# Antibody variants against ribosomal protein uS9

The target is small ribosomal subunit protein uS9 from Thermus thermophilus.

Target sequence: MEQYYGTGRRKEAVARVFLRPGNGKVTVNGQDFNEYFQGLVRAVAALEPLRAVDALGHFDAYITVRGGGKSGQIDAIKLGIARALVQYNPDYRAKLKPLGFLTRDARVVERKKYGKHKARRAPQYSKR

Starting antibody Fv, with heavy (HC) and light (LC) chains each numbered sequentially: VH: QITLKESGPTLVKPTQTLTLTCTFSGFLLSDIFVVISWIRQPPGKALEWLASIFMLDGKAYNPSLKSRLTVTKDTSKNQVVLTMTNMDPVDTATYYCARESFPEPPYWGQGTLVTVSS VL: DIQMTQSPSSLSTSVGDRVTITCRASQDIDPDFAWYQQKPGKAPKLLIYDATKLRSGVASRFSGSGSGTDFTFTISSLQPEDVATYFCQQSEITPLTFGQGTKLEIK

This is the structural model for those sequences.
Amino acid sequence: MEQYYGTGRRKEAVARVFLRPGNGKVTVNGQDFNEYFQGLVRAVAALEPLRAVDALGHFDAYITVRGGGKSGQIDAIKLGIARALVQYNPDYRAKLKPLGFLTRDARVVERKKYGKHKARRAPQYSKR
Amino acid sequence: QITLKESGPTLVKPTQTLTLTCTFSGFLLSDIFVVISWIRQPPGKALEWLASIFMLDGKAYNPSLKSRLTVTKDTSKNQVVLTMTNMDPVDTATYYCARESFPEPPYWGQGTLVTVSS
Amino acid sequence: DIQMTQSPSSLSTSVGDRVTITCRASQDIDPDFAWYQQKPGKAPKLLIYDATKLRSGVASRFSGSGSGTDFTFTISSLQPEDVATYFCQQSEITPLTFGQGTKLEIK
């Protein structure tokens, strides 16, 4: 059973990504991708690494996330997918790295003072 | 560069179905992930969101209009289509399509005025 | 649903004055927040996106600040061509929601 694994982290959010050969099914914590992120516009960014290497529709992605808000989880998933793709095919690094998909933001974004508000995000550059 | 253009009828009779098409130039739906939204503005009034279509054919609809709305994507024609049933004069508005993609700014079409009258 | 409460609803001030318009969201937004200018009979024109980023080609007298639930739009020195209605929008989550607008006029 072929499976390719990647993890991603953004602030408090942690994603574990399992890619298996398939036909484009994507689940997050056991839910359909669009059901989990229901109406969240930025969710469109999470699957970009699959598009960047023309792999969308060739894998099923089984994703678990914990911690952080939905925005941080999206960034964590994006990194996890990119890492799993590089495990599948190391040559994908040449496509993914220049686009910044393999770079974790090391700086902690200052949180708003309203308690359980999601953390601010400043995108990091590609060098890590 | 990146443009969106709404097209469809400018005059619709009450009870008829409105079909609007958003056509994209400067990018292909097959090449990137975007969210396409339909938004309307009645004359002199605030903007009202109607529907969005996401990647993987995810869709969201304005709850007060959900039974009347359908949004679809045709990647081969580089278009998104909005269908709104049972039109009424209160639906007279300028209809816009808009694109969200990250980290890029949003892009809007120029809008198309749809008048609903006998 | 995220409700956007914009203030003031109208504003009349003099050329050269600093203009401030605020928008309060009923829930945290970060950063998918924008400011638009709209003149009669025209499509909305994007001025500020991601709360603080000036759209390419927009005059530097326009700026945006804030995060979370409180957002501010500023014109540093009002010009005659800035007469318009201004409104905020959150685009983080559907339903996408808009402020009711601020009509800006010159005395």

All structures and binding changes described here are a computational model's predictions, not experimental observations.

## CDR-L3 and the target loop at G39

Step 1. LC T94 rests against target G39, and their backbones share a hydrogen bond. What does LC T94L do to the starting design?

Prediction: A large loss of predicted binding. The model cannot place this variant reliably, so its contacts are unknown. The longer leucine may crowd the close approach of the two backbones. Threonine stays.

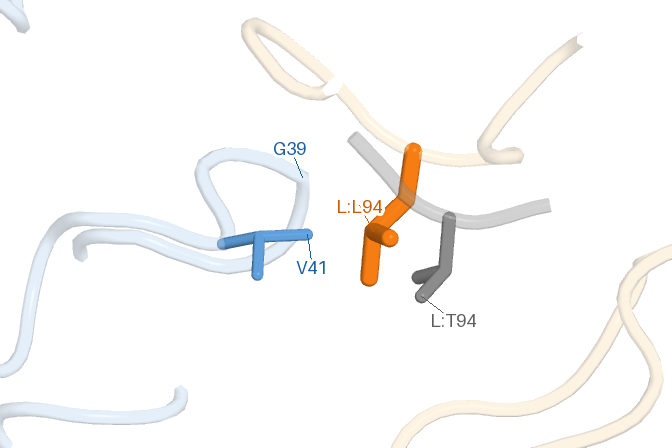
LC T94L beside target G39 and V41, with the old side chain gray, the new one orange and target residues blue. Only one of the repeated predictions is pictured each time, with dashes for its possible hydrogen bonds; the discussion ignores those that don't recur across predictions.

Step 2. Next door, LC I93 lies against target G39 and L40. How does the similarly sized but polar LC I93N fare?

Prediction: Predicted binding is far weaker, again without a trustworthy pose. Asparagine is probably a poor partner for the nonpolar side chain of target L40, and the change is dropped.

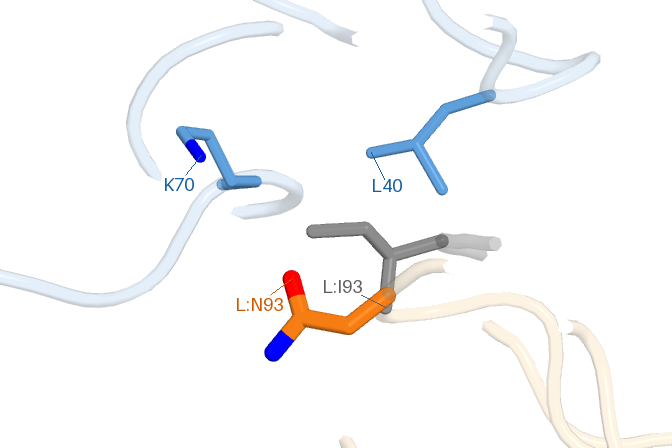
LC I93N with target L40 and K70, the old binder laid onto the new pose.

## Around target V41

Step 3. HC V35 contacts two target valines, V41 and V44. What happens when HC V35M lengthens it?

Prediction: The change is predicted to impair binding severely, and no dependable pose emerges. Both residues are hydrophobic, so size or shape is the likelier problem. The starting sequence remains the working design.

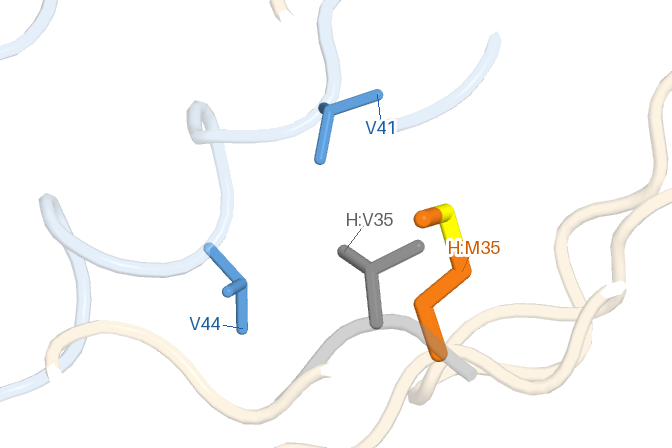
HC V35M beside target V41 and V44.

Step 4. HC A60 has no consistent target contact, and LC S91 only grazes target V41. What comes of enlarging both, with HC A60Y/LC S91L?

Prediction: Predicted affinity is higher, and both changes enter the working design. HC Y60 hydrogen-bonds to the backbone of target N34 and G39 and lies against Q38 and G39, while LC L91 still only grazes V41. Elsewhere, HC F54 picks up target L40, and HC V35 and HC E100 loosen their contacts with the target valines. The tyrosine's reach is a plausible explanation, but neither change is tested alone.

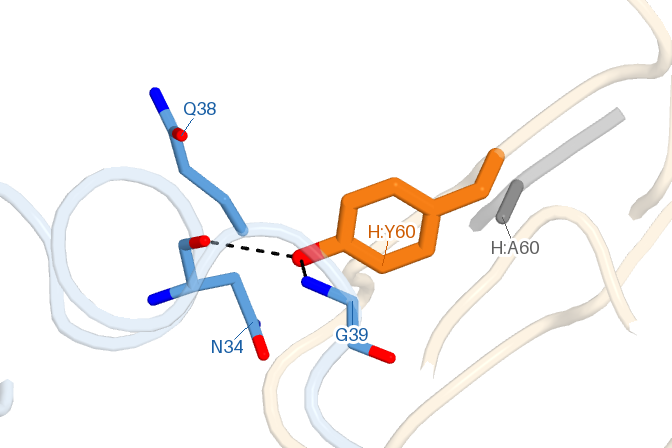
HC A60Y with target N34, Q38 and G39.

Step 5. HC E100, in CDR-H3, now makes only glancing contact with target V41. What should we expect from HC E100I?

Prediction: A predicted gain, which is carried forward. The isoleucine packs against target V41, as does HC F102, and LC D32 settles against target R42. A branched hydrocarbon probably suits this valine better than a carboxylate, which is costly to remove from water.

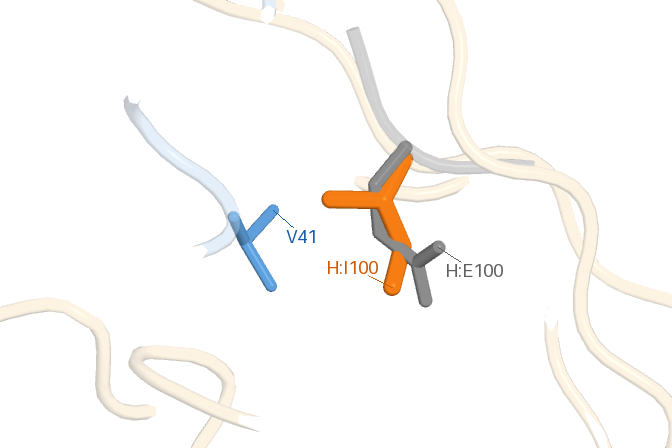
HC E100I beside target V41.

## CDR-H1 and CDR-L1

Step 6. HC I32 has no steady partner on the target. Does making it small and polar, with HC I32S, matter?

Prediction: Predicted binding is essentially unchanged, so isoleucine stays. The serine brushes target R51, while HC D31 comes close to the like-charged target D54. Neither contact offers an obvious advantage.

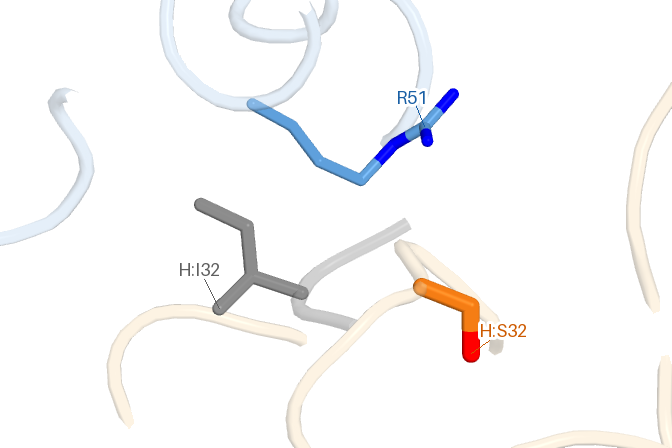
HC I32S near target R51, the old binder laid onto the new pose.

Step 7. The ring of HC F33 lies on L47, E48 and R51 of a target helix. What follows from trimming it with HC F33V?

Prediction: The variant is slightly superior by the score and becomes the working design. Valine keeps those partners and adds target V44, which HC V35 also regains. HC M55 shifts from target F33, V44 and L47 to target L56. A compact side chain may let the helix seat more comfortably.

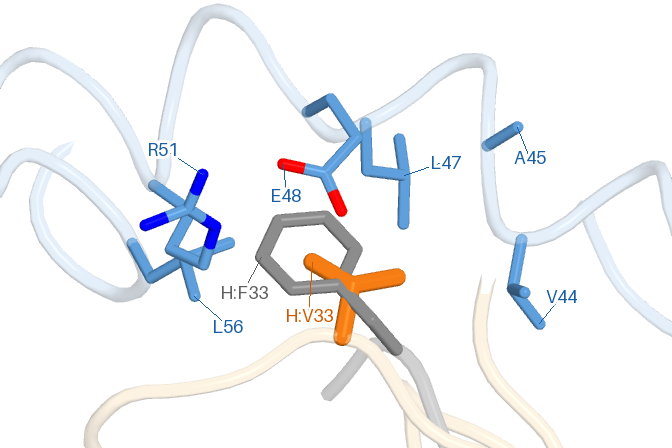
HC F33V with target V44, A45, L47, E48, R51 and L56.

Step 8. LC D28 makes no lasting target contact. What is the effect of LC D28E, the same charge on a longer arm?

Prediction: Predicted affinity holds about level, and the change is set aside. The glutamate finds no steady partner either. Contacts appear elsewhere, including a salt bridge from LC D50 to target R121, without apparent net benefit.

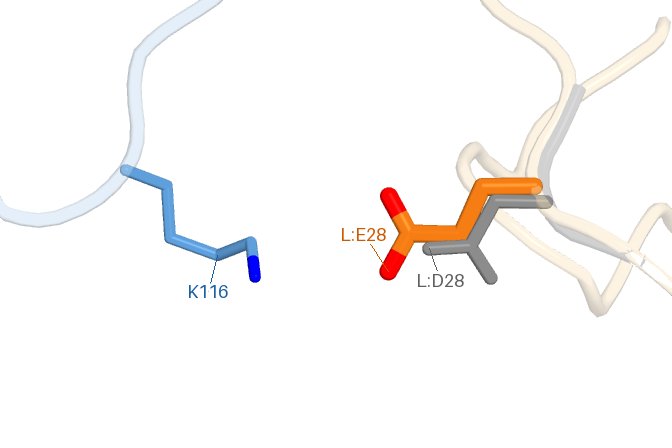
LC D28E with target K116.

Step 9. With valine now beside it, HC I32 lightly touches target R51. How does HC I32S fare in this setting?

Prediction: This time it is predicted to improve binding, and it is kept. Serine only brushes target R51 and L56, but HC V33 trades target E48 for L56 and HC M55 regains target L47. HC D31 again approaches target D54. The benefit is probably indirect, a resettling of the loop that seems to depend on the neighbour at HC 33.

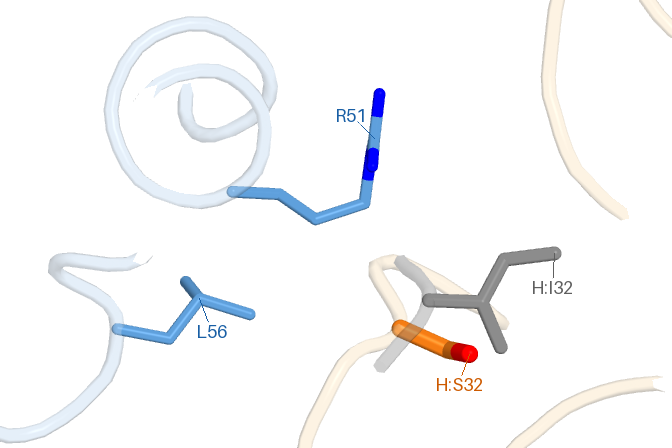
HC I32S beside target R51 and L56.

## The target helices and their connecting loop

Step 10. HC F54 covers target G39, L40, V41 and V44, while LC E92 forms a backbone-to-backbone hydrogen bond with V41. What does HC F54I/LC E92Q do?

Prediction: There is no appreciable change in predicted binding, and neither is adopted. HC I54 only skims target N34, G39 and V44, and LC Q92 keeps the backbone bond. The ring may be less important than its contacts suggest, or the two changes may offset each other.

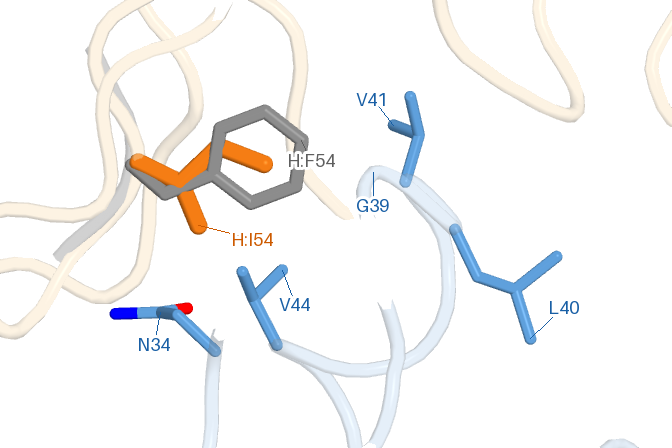
HC F54I with target N34, G39, L40, V41 and V44.

Step 11. HC V33 now sits against target V44, R51 and L56. How does a longer, flexible side chain compare, in HC V33M?

Prediction: Predicted affinity is lower, so valine stays. Methionine reaches target L47, E48, R51 and L56 but not V44. HC V35 also loses target V44, and HC M55 exchanges target L56 for target F33. Like phenylalanine, methionine may be bulky enough to hold the helix away.

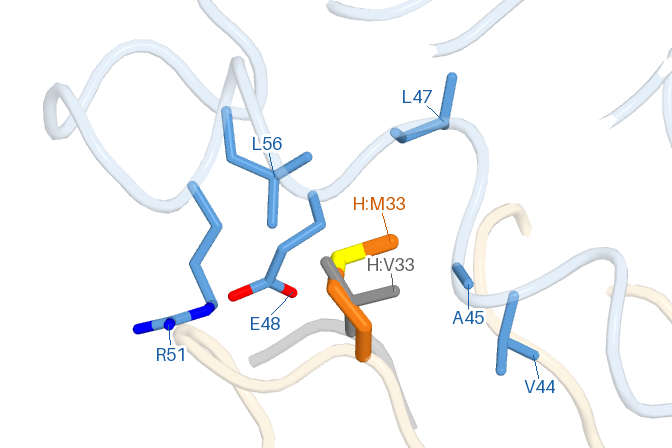
HC V33M with target V44, A45, L47, E48, R51 and L56.

Step 12. LC T94 still packs against target G39 and bonds to its backbone. What about another polar residue here, LC T94N?

Prediction: A predicted loss, and threonine is retained. Asparagine keeps the backbone bond and adds another hydrogen bond to target G39, but the packing goes, and HC M55 loses its hold on target N34, L47 and L56. Taken with the leucine variant, this suggests that threonine's compact shape matters more than an extra hydrogen bond.

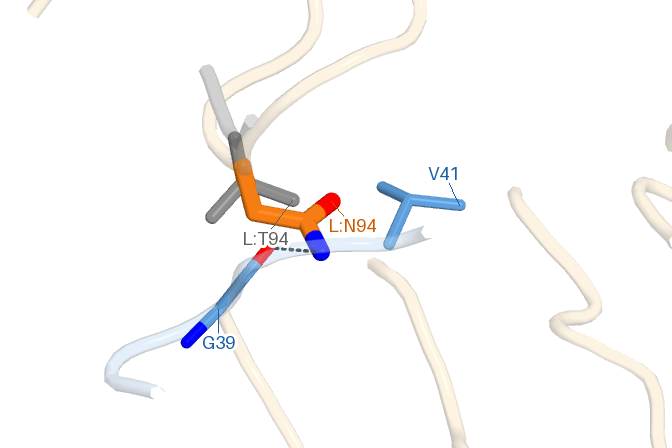
LC T94N beside target G39 and V41.

Step 13. HC G58, in CDR-H2, just reaches target N34. What does adding a methyl group through HC G58A do?

Prediction: The variant is inferior by the score, so glycine stays. Alanine does pack against target N34, but HC M55 and HC L56 both lose their backbone hydrogen bonds to that residue. The methyl probably displaces the asparagine or strains the loop. New contacts from HC F102 to target K127 and R128 do not compensate.

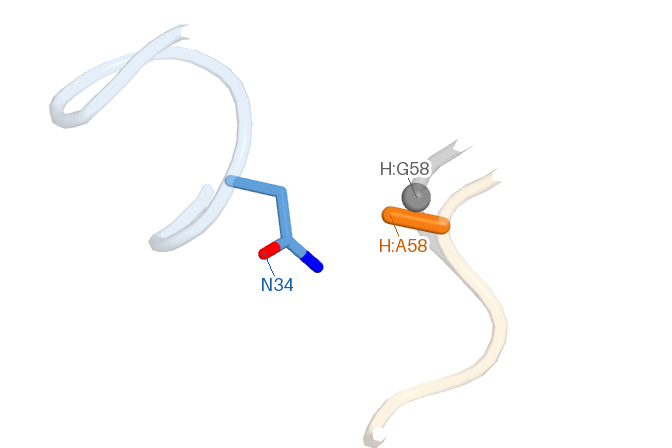
HC G58A beside target N34.

Step 14. HC V33 touches target V44, R51 and L56, and LC I93 touches target L40. What results when both grow, in HC V33L/LC I93F?

Prediction: Predicted binding is weaker, and the pair is discarded. HC L33 contacts the same residues as methionine did, likewise missing target V44, and HC L56 loses target L47. LC F93 keeps target L40 and adds Q124, Y125 and R128 in the target's tail. Excess bulk at HC 33 would fit the earlier steps, but either change could be responsible.

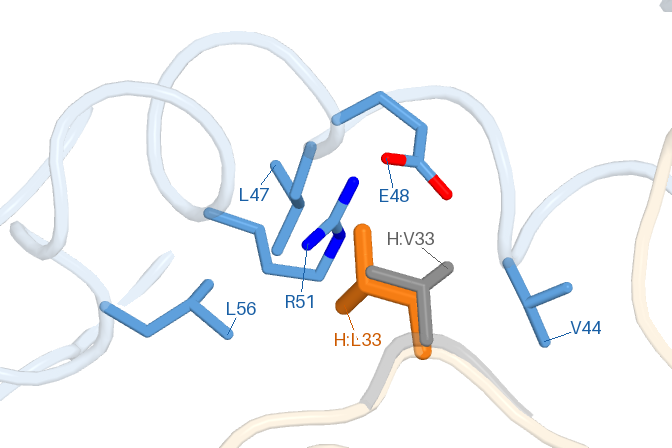
HC V33L with target V44, L47, E48, R51 and L56, the old binder laid onto the new pose.

Step 15. LC E92 holds target V41 through a bond between backbones. What happens when LC E92V makes its side chain nonpolar?

Prediction: Predicted affinity is about the same, and glutamate remains. The bond survives, as it did with glutamine, while HC V33 swaps target V44 and R51 for E48. A contact made through the main chain likely leaves some freedom in the side chain.

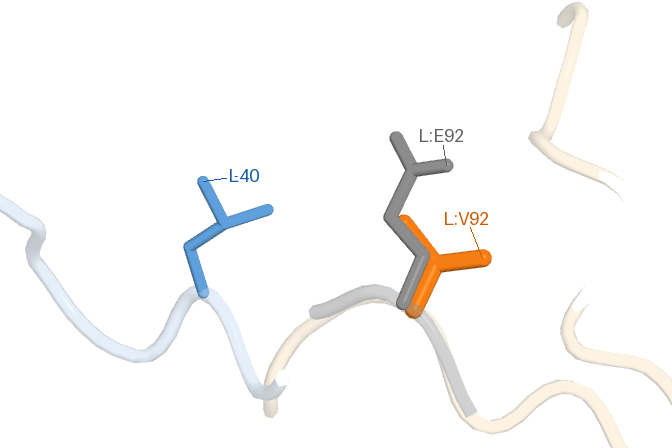
LC E92V near target L40.

## The rim of the interface

Step 16. HC D31 sits close to target D54, another aspartate. What does reversing its charge with HC D31K bring?

Prediction: A slight predicted gain, and lysine joins the working design. It forms a salt bridge with target D54, and HC V33 regains target E48. Replacing repulsion with attraction is the likely reason, with surrounding water perhaps damping the effect.

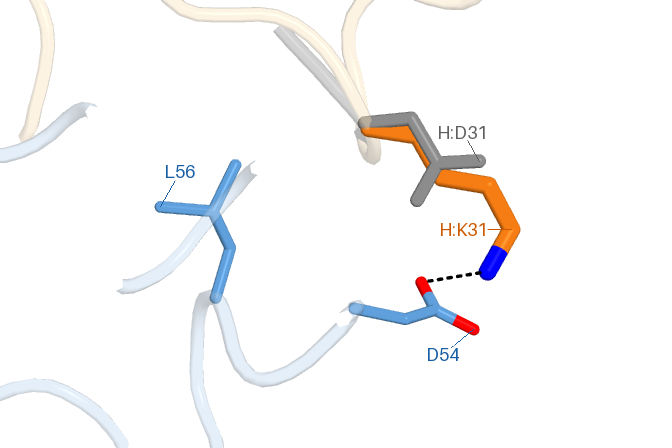
HC D31K with target D54 and L56.

Step 17. HC P103, in CDR-H3, has no regular contact with the target. Does freeing its backbone with HC P103S make a difference?

Prediction: Predicted binding hardly moves, so proline stays. Serine has no steady contact either. Target R42 switches its salt bridge from LC D50 to LC D30, LC Q27 and LC D28 bond to target R128, and LC T94 loses its packing on target G39. These shifts may roughly cancel.

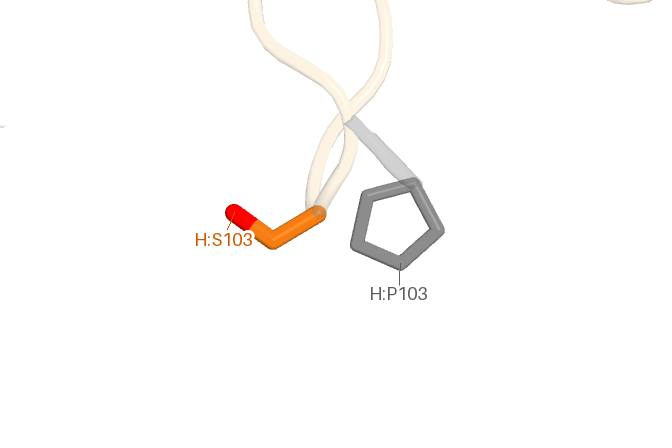
HC P103S, with no target residue close enough to be drawn.

## The interface as a whole

The best design of the series carries HC D31K/I32S/F33V/A60Y/E100I and LC S91L. Its predicted binding is far stronger than the starting design's, and its interface is modelled with confidence.

Its sequence: VH: QITLKESGPTLVKPTQTLTLTCTFSGFLLSKSVVVISWIRQPPGKALEWLASIFMLDGKYYNPSLKSRLTVTKDTSKNQVVLTMTNMDPVDTATYYCARISFPEPPYWGQGTLVTVSS VL: DIQMTQSPSSLSTSVGDRVTITCRASQDIDPDFAWYQQKPGKAPKLLIYDATKLRSGVASRFSGSGSGTDFTFTISSLQPEDVATYFCQQLEITPLTFGQGTKLEIK

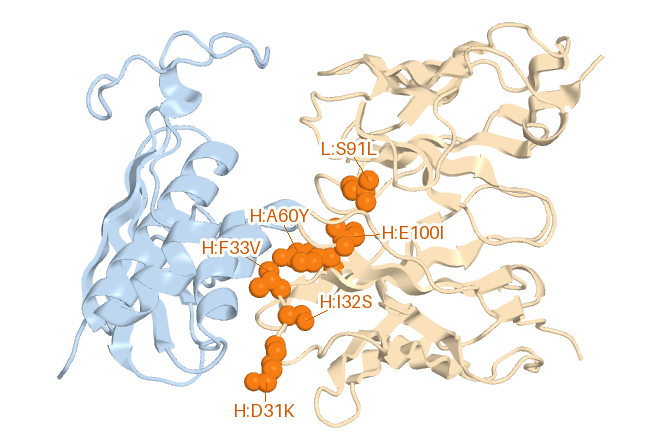
The whole final complex, target pale blue and binder pale orange, with side chains that differ from the start as orange spheres.

The predictions favor closely fitted nonpolar side chains over target V41, V44 and L47. That means isoleucine rather than glutamate at HC 100 and compact valines at HC 33 and HC 35, with HC F54, M55, L56 and F102 completing the patch.

Along target N34 and Q38 to V41, they favor hydrogen bonds involving the backbone, supported by threonine at LC 94, hydrophobic isoleucine at LC 93 and glycine at HC 58. Tyrosine at HC 60 joins this network, though its benefit is seen only together with leucine at LC 91. LC 92 tolerates different side chains.

At the rim they favor complementary charges, HC K31 facing target D54 and LC D32 and LC D50 facing target R42, plus a small serine at HC 32 when valine follows it. They argue against longer side chains at HC 33, HC 35 or LC 94, a polar residue at LC 93, and new contacts that cost the backbone bonds to target N34.